# Fitting a helical minibinder to a YozE SAM-like protein

The starting design is a helical minibinder of 63 residues, set against a YozE SAM-like domain-containing protein from Hymenobacter.

Target sequence: MPQGALGDIAFTTYLYYREARKVEATPADFAAWLATLPASRRAHAESRGLASARAIPDFKRFLLEKRGHSLVDFLAARLSPSVLEFWQALPDEDE

Starting binder sequence: STRLERRFRRVLREDYGMSPAEIDRLIGQIRSDGSPLSDFIEFLADFAPSKRIARKLRRILAQ

The two are predicted to dock like this:
């Protein structure tokens, strides 16, 4: 693992989160996002509602990507190649 | 300040290897944005480098 990689990931994740907070979420955005979810996860996501969904990281990423702010491009512009490779090799977060 | 912030700083120091200055910079920027610290902690947990770190972050939120 490259030196300082985890700190760089944490700070870059904050910068992406900050961009996500600038995006206005509409009911149409929420419906579109729900449609992308597997059925097993959709009921829980729907039950949270739009106001609560604004805090959900997957929804924030969906909004950014819909507005042309790709997560991968954002990380690639800010992380060194070795740190980016390390981050991409991590297992999926299963929550 | 709070128990939430102290626990988050500990994870940043111990599990992310961040220096006190780096932690202060991050927390300071979150505060200046006016966003709840808990919202960012949840976002960060989805990008955690390991399940152990993700669980620590989510445990902070559960309290």
């Amino acid at each position: 693992m490259p030196q300082g990689a985890l700190g760089d990931i944490a700070f870059t994740t904050y910068l992406y989160y900050r961009e996500a907070r600038k995006v206005e979420a509409t009911p149409a955005d929420f419906a579109a996002w729900l449609a992308t979810l597997p059925a097993s996860r959709r009921a829980h996501a729907e039950s949270r509602g739009l106001a609560s969904a604004r805090a959900i990281p997957d929804f924030k990423r969906f909004l950014l990507e819909k507005r042309g702010h790709s997560l991968v491009d954002f990380l690639a512009a800010r992380l060194s190649p070795s740190v980016l490779e390390f981050w991409q090799a991590l297992p999926d977060e299963d929550e | 300040s709070t128990r939430l912030e102290r626990r988050f700083r500990r994870v940043l120091r111990e599990d992310y290897g961040m220096s006190p200055a780096e932690i202060d910079r991050l927390i300071g920027q979150i505060r200046s944005d006016g966003s709840p610290l808990s919202d960012f902690i949840e976002f960060l947990a989805d990008f955690a480098p390991s399940k152990r770190i993700a669980r620590k972050l989510r445990r902070i939120l559960a309290q």

The binder's second helix lies across target Phe11 and Tyr14. Its third helix brings Phe40, Phe43 and Phe47 against a surface running from target Tyr14 and Tyr17 to Pro57, Arg61 and Leu71. Each design below mutates the current lead, the best binder up to that point. All structures and outcomes are computed predictions, not measurements.

## 1. Phenylalanine 43 to leucine

Relative to the starting design, mutating phenylalanine 43 to leucine is predicted to weaken binding. The phenylalanine ring touches target Thr13, Tyr16, Tyr17, Pro57 and Lys60, whereas leucine reaches only Tyr17. Binder Phe47 also loses target Thr13. Leucine is hydrophobic, but seems too small to span the site.

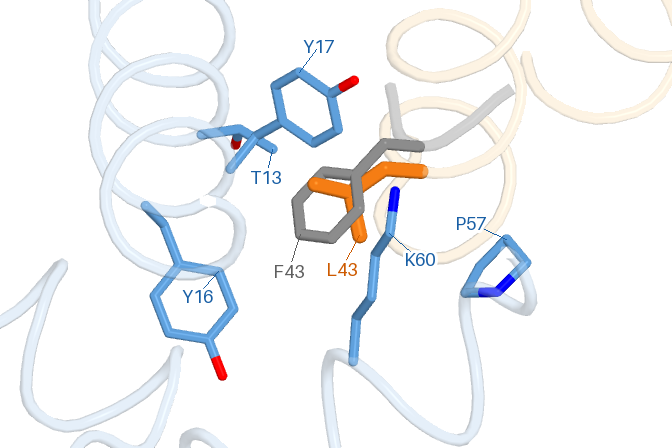
Phenylalanine 43 (old side chain, gray) to leucine (new, orange), with target Thr13, Tyr16, Tyr17, Pro57 and Lys60 in blue. These views use one predicted model apiece and draw its polar contacts as dashes; the discussion ignores those that don't recur across predictions.

## 2. Phenylalanine 43 to methionine

The mutation is phenylalanine 43 to methionine, and its modelled effect on binding is destabilizing. Methionine also keeps only target Tyr17, suggesting that a flexible chain cannot replace a broad, flat ring. Phenylalanine stays.

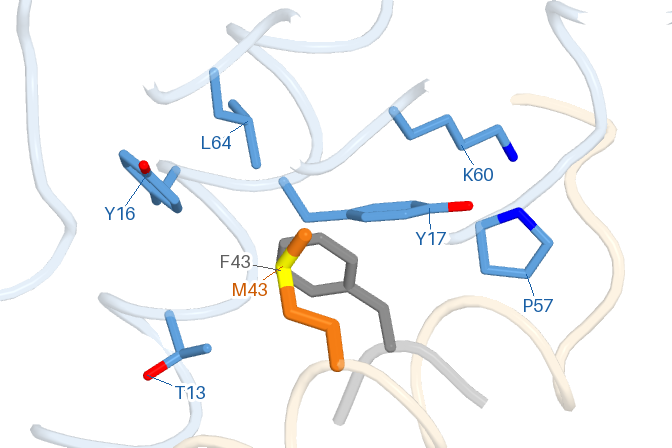
Phenylalanine 43 to methionine, among target residues including Thr13, Tyr17, Pro57 and Lys60.

## 3. Glutamine 29 to alanine

Here glutamine 29 to alanine raises predicted binding, and the design becomes the current lead. This second-helix position keeps its packing and backbone hydrogen bond with target Tyr14 but gives up Phe11. A backbone hydrogen bond between binder Tyr16 and target Gly7 also goes. These losses do not explain the gain, though alanine's preference for helices may contribute.

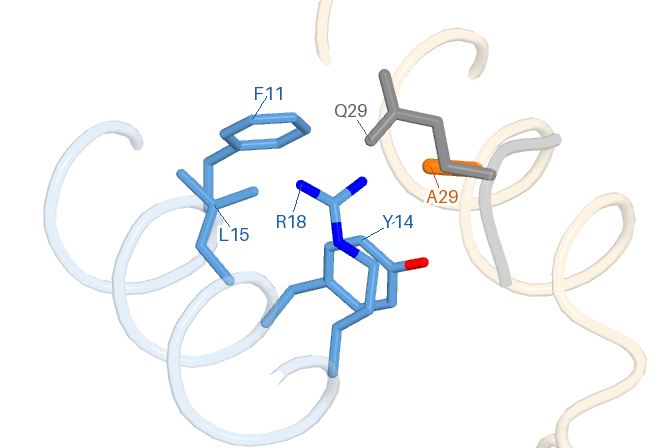
Glutamine 29 to alanine, beside target Phe11, Tyr14, Leu15 and Arg18.

## 4. Arginine 25 to glutamate

Compared with the current lead, the design with arginine 25 to glutamate is expected to bind worse. Both side chains rest on target Phe11 from the second helix. The cost may lie in reversing the charge near an acidic residue such as target Asp8, but no contact establishes this.

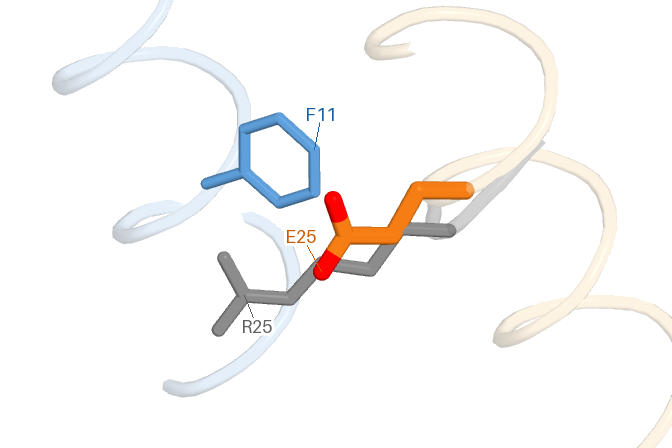
Arginine 25 to glutamate, next to target Phe11.

## 5. Mutations at 29, 40 and 43

This design combines alanine 29 to tryptophan, phenylalanine 40 to aspartate and phenylalanine 43 to valine, and is computed to be strongly destabilizing for binding. It cannot be placed reliably on the target, so its contacts are unknown. In the current lead, Ala29 touches target Tyr14, and Phe40 lies on target Thr13, Tyr14 and Tyr17. Losing that ring along with binder Phe43 plausibly empties the core of the interface, although no single mutation can be blamed.

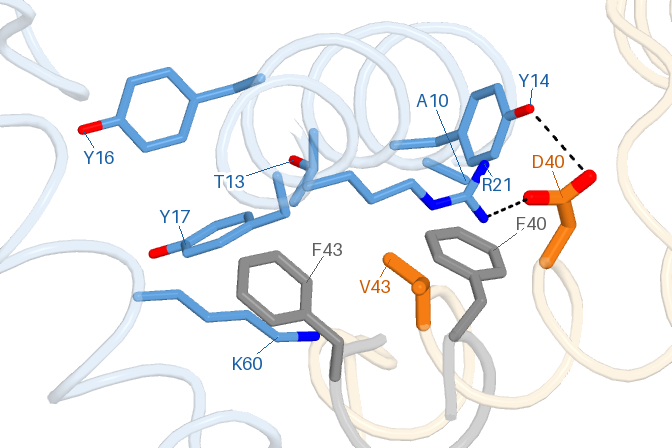
Phenylalanine 43 to valine and phenylalanine 40 to aspartate, with target residues including Thr13, Tyr14 and Tyr17.

## 6. Phenylalanine 43 to leucine, alongside Ala29

Phenylalanine 43 to leucine, now in the Ala29 lead, sharply lowers predicted binding. Leucine holds target Tyr17 and Pro57 but misses Thr13, Tyr16 and Lys60. Binder Ser35 also stops packing against target Tyr17 and Arg21, and binder Phe47 against Thr13, so the disturbance appears to spread.

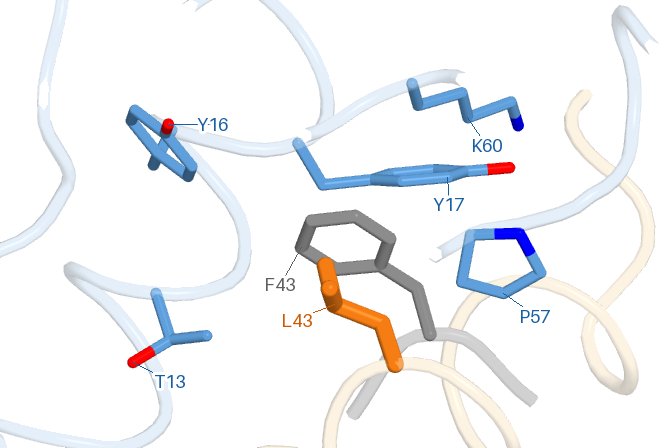
Phenylalanine 43 to leucine, facing target Thr13, Tyr16, Tyr17, Pro57 and Lys60.

## 7. Aspartate 46 to glutamate

Against the current lead, aspartate 46 to glutamate is predicted to improve binding, and it is carried forward with Ala29. Either acid, on the third helix, touches target Pro57, while binder Phe47 loses target Thr13. The extra methylene may let the carboxylate sit more comfortably, but the contacts offer no clear explanation.

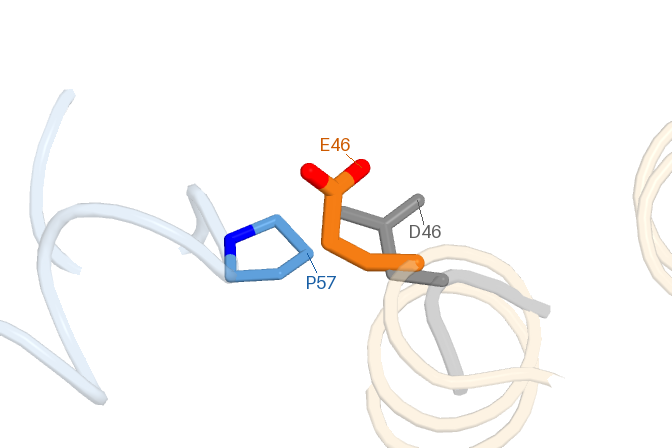
Aspartate 46 to glutamate, beside target Pro57.

## 8. Proline 36 to leucine

The change is proline 36 to leucine, and the prediction is a much less stable complex. This loop proline only grazes target Tyr17 and Arg21, and leucine only grazes Tyr17. Elsewhere, binder Asp39 loses the salt bridge it makes to target Lys60 in the current lead, and binder Lys51 leaves target Asp94, although binder Asp33 and Phe47 gain contacts. Proline's rigid ring may matter by shaping the loop that leads into the third helix.

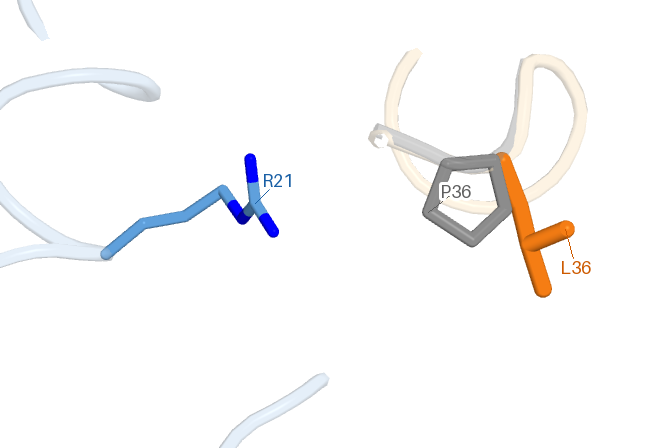
Proline 36 to leucine, near target Arg21.

## 9. Glutamate 46 to glutamine

Here glutamate 46 to glutamine greatly lowers modelled binding. The neutral amide keeps target Pro57 and adds a hydrogen bond to Asp58. However, binder Ser35 loses its hydrogen bond to target Arg21, and binder Asp39 parts from target Tyr17. These distant losses may outweigh the local gain.

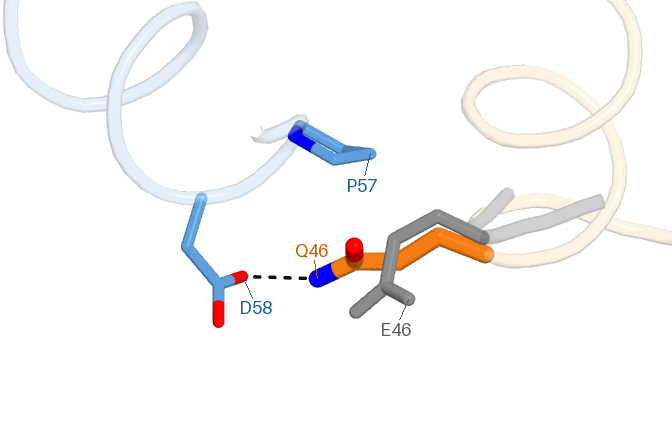
Glutamate 46 to glutamine, with target Pro57 and Asp58.

## 10. Mutations at 18, 25 and 51

Relative to the current lead, a design with methionine 18 to leucine, arginine 25 to phenylalanine and lysine 51 to tyrosine is expected to bind far worse. In its loop, Leu18 keeps target Gly7 and adds Phe11, which binder Phe25 touches as arginine did. Tyr51, in another loop, gives up target Asp94 and finds no lasting partner. Binder Ser35 loses its hydrogen bond to target Arg21, while binder Asp33 gains one. Removing two positive charges may be costly, but the mutations cannot be separated.

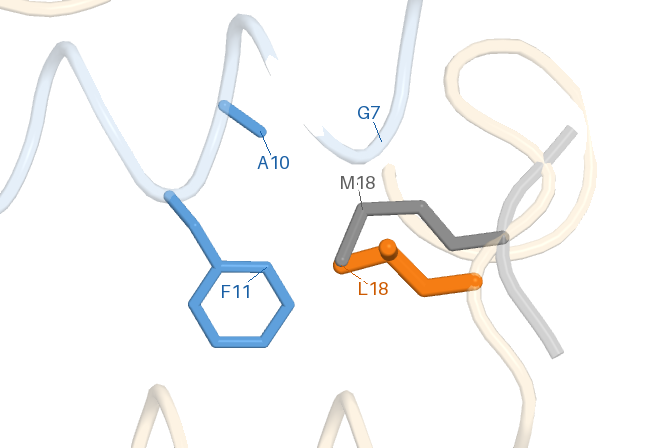
Methionine 18 to leucine, near target Gly7, Ala10 and Phe11.

## 11. Mutations at 16, 39 and 44

The binder mutations are tyrosine 16 to methionine, aspartate 39 to glutamate and leucine 44 to histidine, and together they are computed to be neutral for binding. Met16, in the first helix, keeps target Leu6 but loses Ala10. In the third helix, position 44 trades target Thr13 for Ala10, while Glu39 preserves the bonds to target Tyr17 and Lys60 and adds packing on Ala55 and Lys60. Gains and losses may cancel, and the current lead stands.

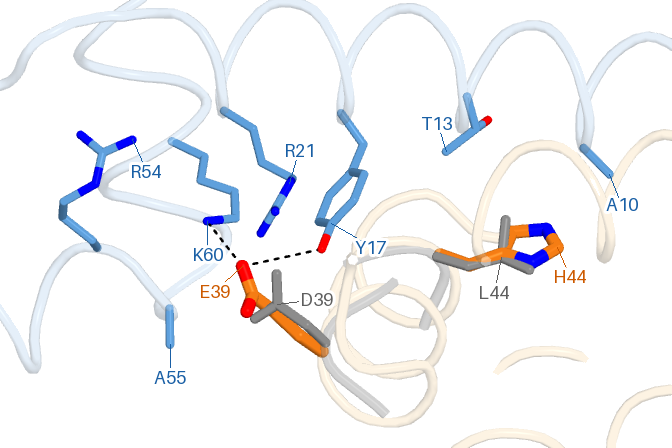
Aspartate 39 to glutamate and leucine 44 to histidine, with target residues including Ala10, Thr13, Tyr17, Ala55 and Lys60.

## 12. Lysine 51 to phenylalanine

Lysine 51 to phenylalanine keeps predicted binding about steady and is not adopted. The loop contact moves from target Asp94 to Glu93. This edge of the interface, at the target's acidic tail, seems able to accept quite different side chains.

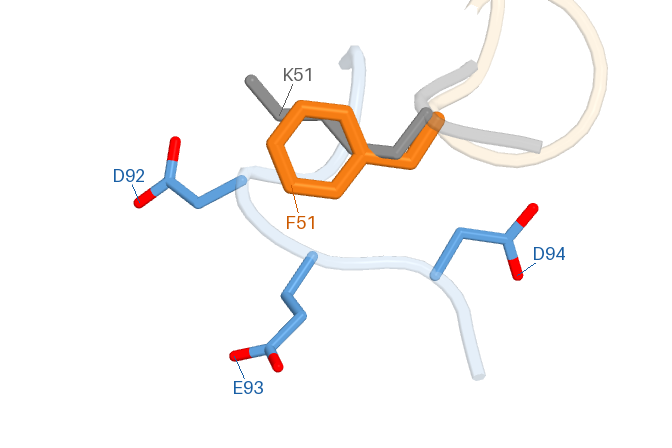
Lysine 51 to phenylalanine, by target Asp92, Glu93 and Asp94.

## 13. Phenylalanine 43 to leucine, alongside Ala29 and Glu46

Set against the current lead, phenylalanine 43 to leucine is predicted to weaken binding greatly. Leucine touches target Thr13 and Tyr17 but not Tyr16, Pro57 or Lys60. Binder Glu46 exchanges target Pro57 for a salt bridge to Arg61, and binder Ser35 loses its hydrogen bond to target Tyr17. The new ion pair apparently cannot make up for the ring.

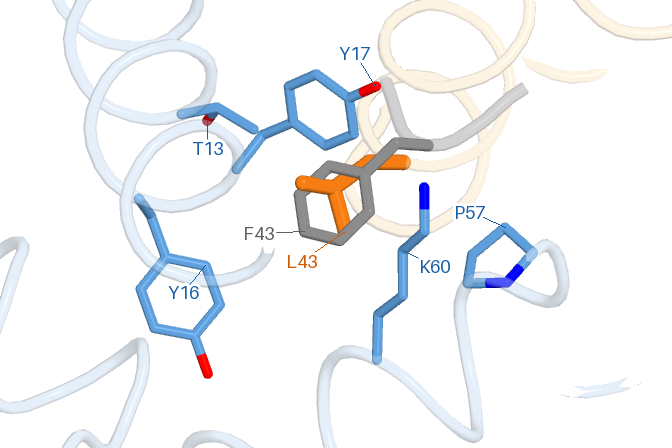
Phenylalanine 43 to leucine, amid target Thr13, Tyr16, Tyr17, Pro57 and Lys60.

## 14. Mutations at 26, 42 and 43

This design joins leucine 26 to phenylalanine, glutamate 42 to phenylalanine and phenylalanine 43 to tyrosine, and the modelled effect on binding is severely destabilizing. No trustworthy arrangement of the complex emerges. Beforehand, Leu26 sits against target Phe11 and Tyr14, and binder Glu42 and Phe43 share target Pro57. All three mutations add bulk, so crowding is plausible, but tyrosine's own effect is unknown.

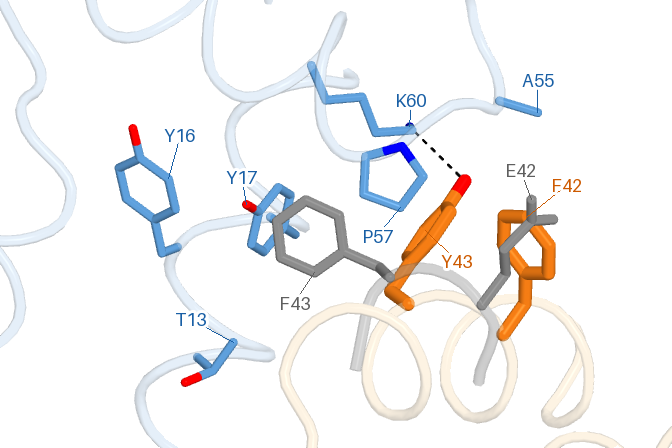
Phenylalanine 43 to tyrosine and glutamate 42 to phenylalanine, with target residues including Tyr17, Pro57 and Lys60.

## 15. Glutamate 46 to isoleucine

Here glutamate 46 to isoleucine steeply lowers computed binding. The side chain shifts from target Pro57 to Arg61, and binder Asp39 loses its hold on both target Tyr17 and Lys60. As with glutamine, the harm may come from unsettling the start of the third helix.

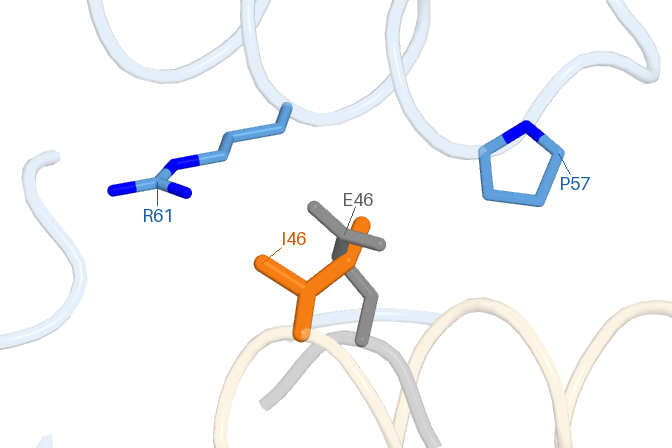
Glutamate 46 to isoleucine, with target Pro57 and Arg61.

## 16. Phenylalanine 43 to glycine

Compared with the current lead, the design with phenylalanine 43 to glycine is expected to bind much more weakly. All the ring's packing vanishes, replaced by a backbone hydrogen bond to target Tyr17, and binder Ser35 and Asp39 lose their hydrogen bonds to that tyrosine. Neighbors gain some contacts, but glycine probably leaves a gap and loosens the helix.

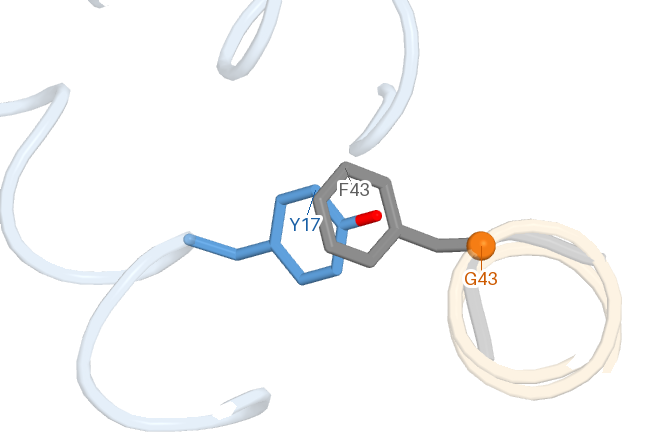
Phenylalanine 43 to glycine near target Tyr17, with the old binder superimposed on the new pose.

## 17. Mutations at 31, 46 and 47

The mutations are arginine 31 to lysine, glutamate 46 to lysine and phenylalanine 47 to tyrosine; they are predicted to stabilize binding, and the design becomes the current lead. Position 31, in the second helix, has no persistent target partner before or after. Lys46 keeps target Pro57 and adds a salt bridge to Asp58. Tyr47 keeps target Arg61 and Leu71 and adds a hydrogen bond to the same Asp58. Engaging that carboxylate while preserving the packing is a likely reason for the gain, though the credit belongs to the set.

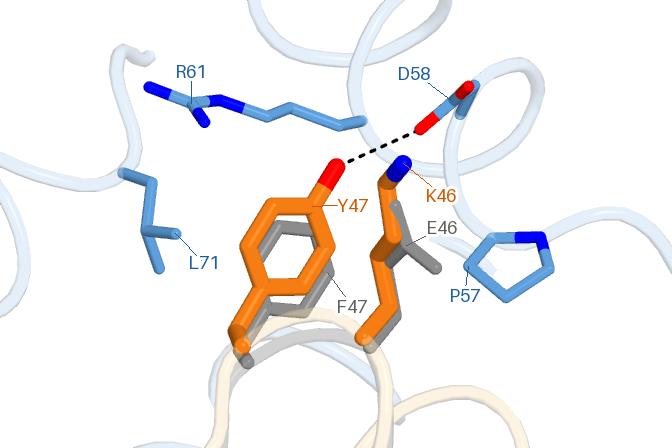
Phenylalanine 47 to tyrosine and glutamate 46 to lysine, with target Pro57, Asp58, Arg61 and Leu71.

## What the target wants from a binder

Design 17 is the best overall and is predicted to bind far better than the start, from which it differs at Ala29, Lys31, Lys46 and Tyr47.

Final binder sequence: STRLERRFRRVLREDYGMSPAEIDRLIGAIKSDGSPLSDFIEFLAKYAPSKRIARKLRRILAQ

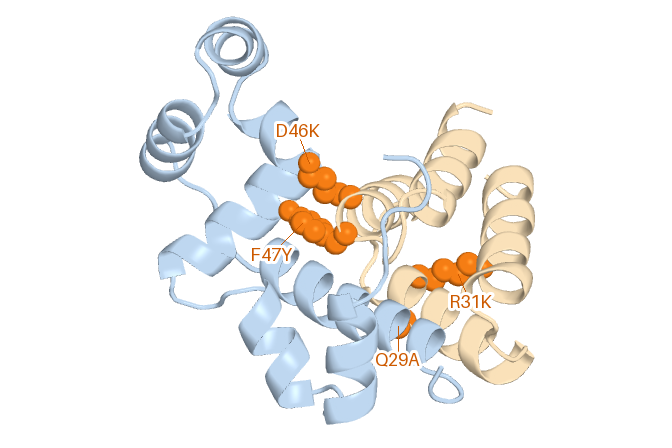
The final complex, with the target pale blue, the binder pale orange and the side chains that differ from the start as orange spheres.

The predictions favor an aromatic core on the third helix. The clearest preference is for phenylalanine at 43, spanning the target from Thr13 and Tyr17 to Pro57 and Lys60. Binder Phe40, Leu26 and Ile30 supply hydrophobic cover for target Tyr14, though none is tested alone. Nearby, alanine is favored over glutamine at 29, and arginine over glutamate at 25.

Around this core, the predictions favor matched polar groups: Ser35 bonding to target Tyr17 and Arg21, an acid at 39 facing target Lys60, and Lys46 with Tyr47 facing target Asp58. Charge alone does not explain position 46, since glutamate and lysine both appear in improved designs.

They disfavor leucine, methionine or glycine at 43, glutamine or isoleucine at 46, and leucine in place of the loop's Pro36. A new contact is not expected to help much if it costs the binder its existing hold on target Tyr17 and Lys60.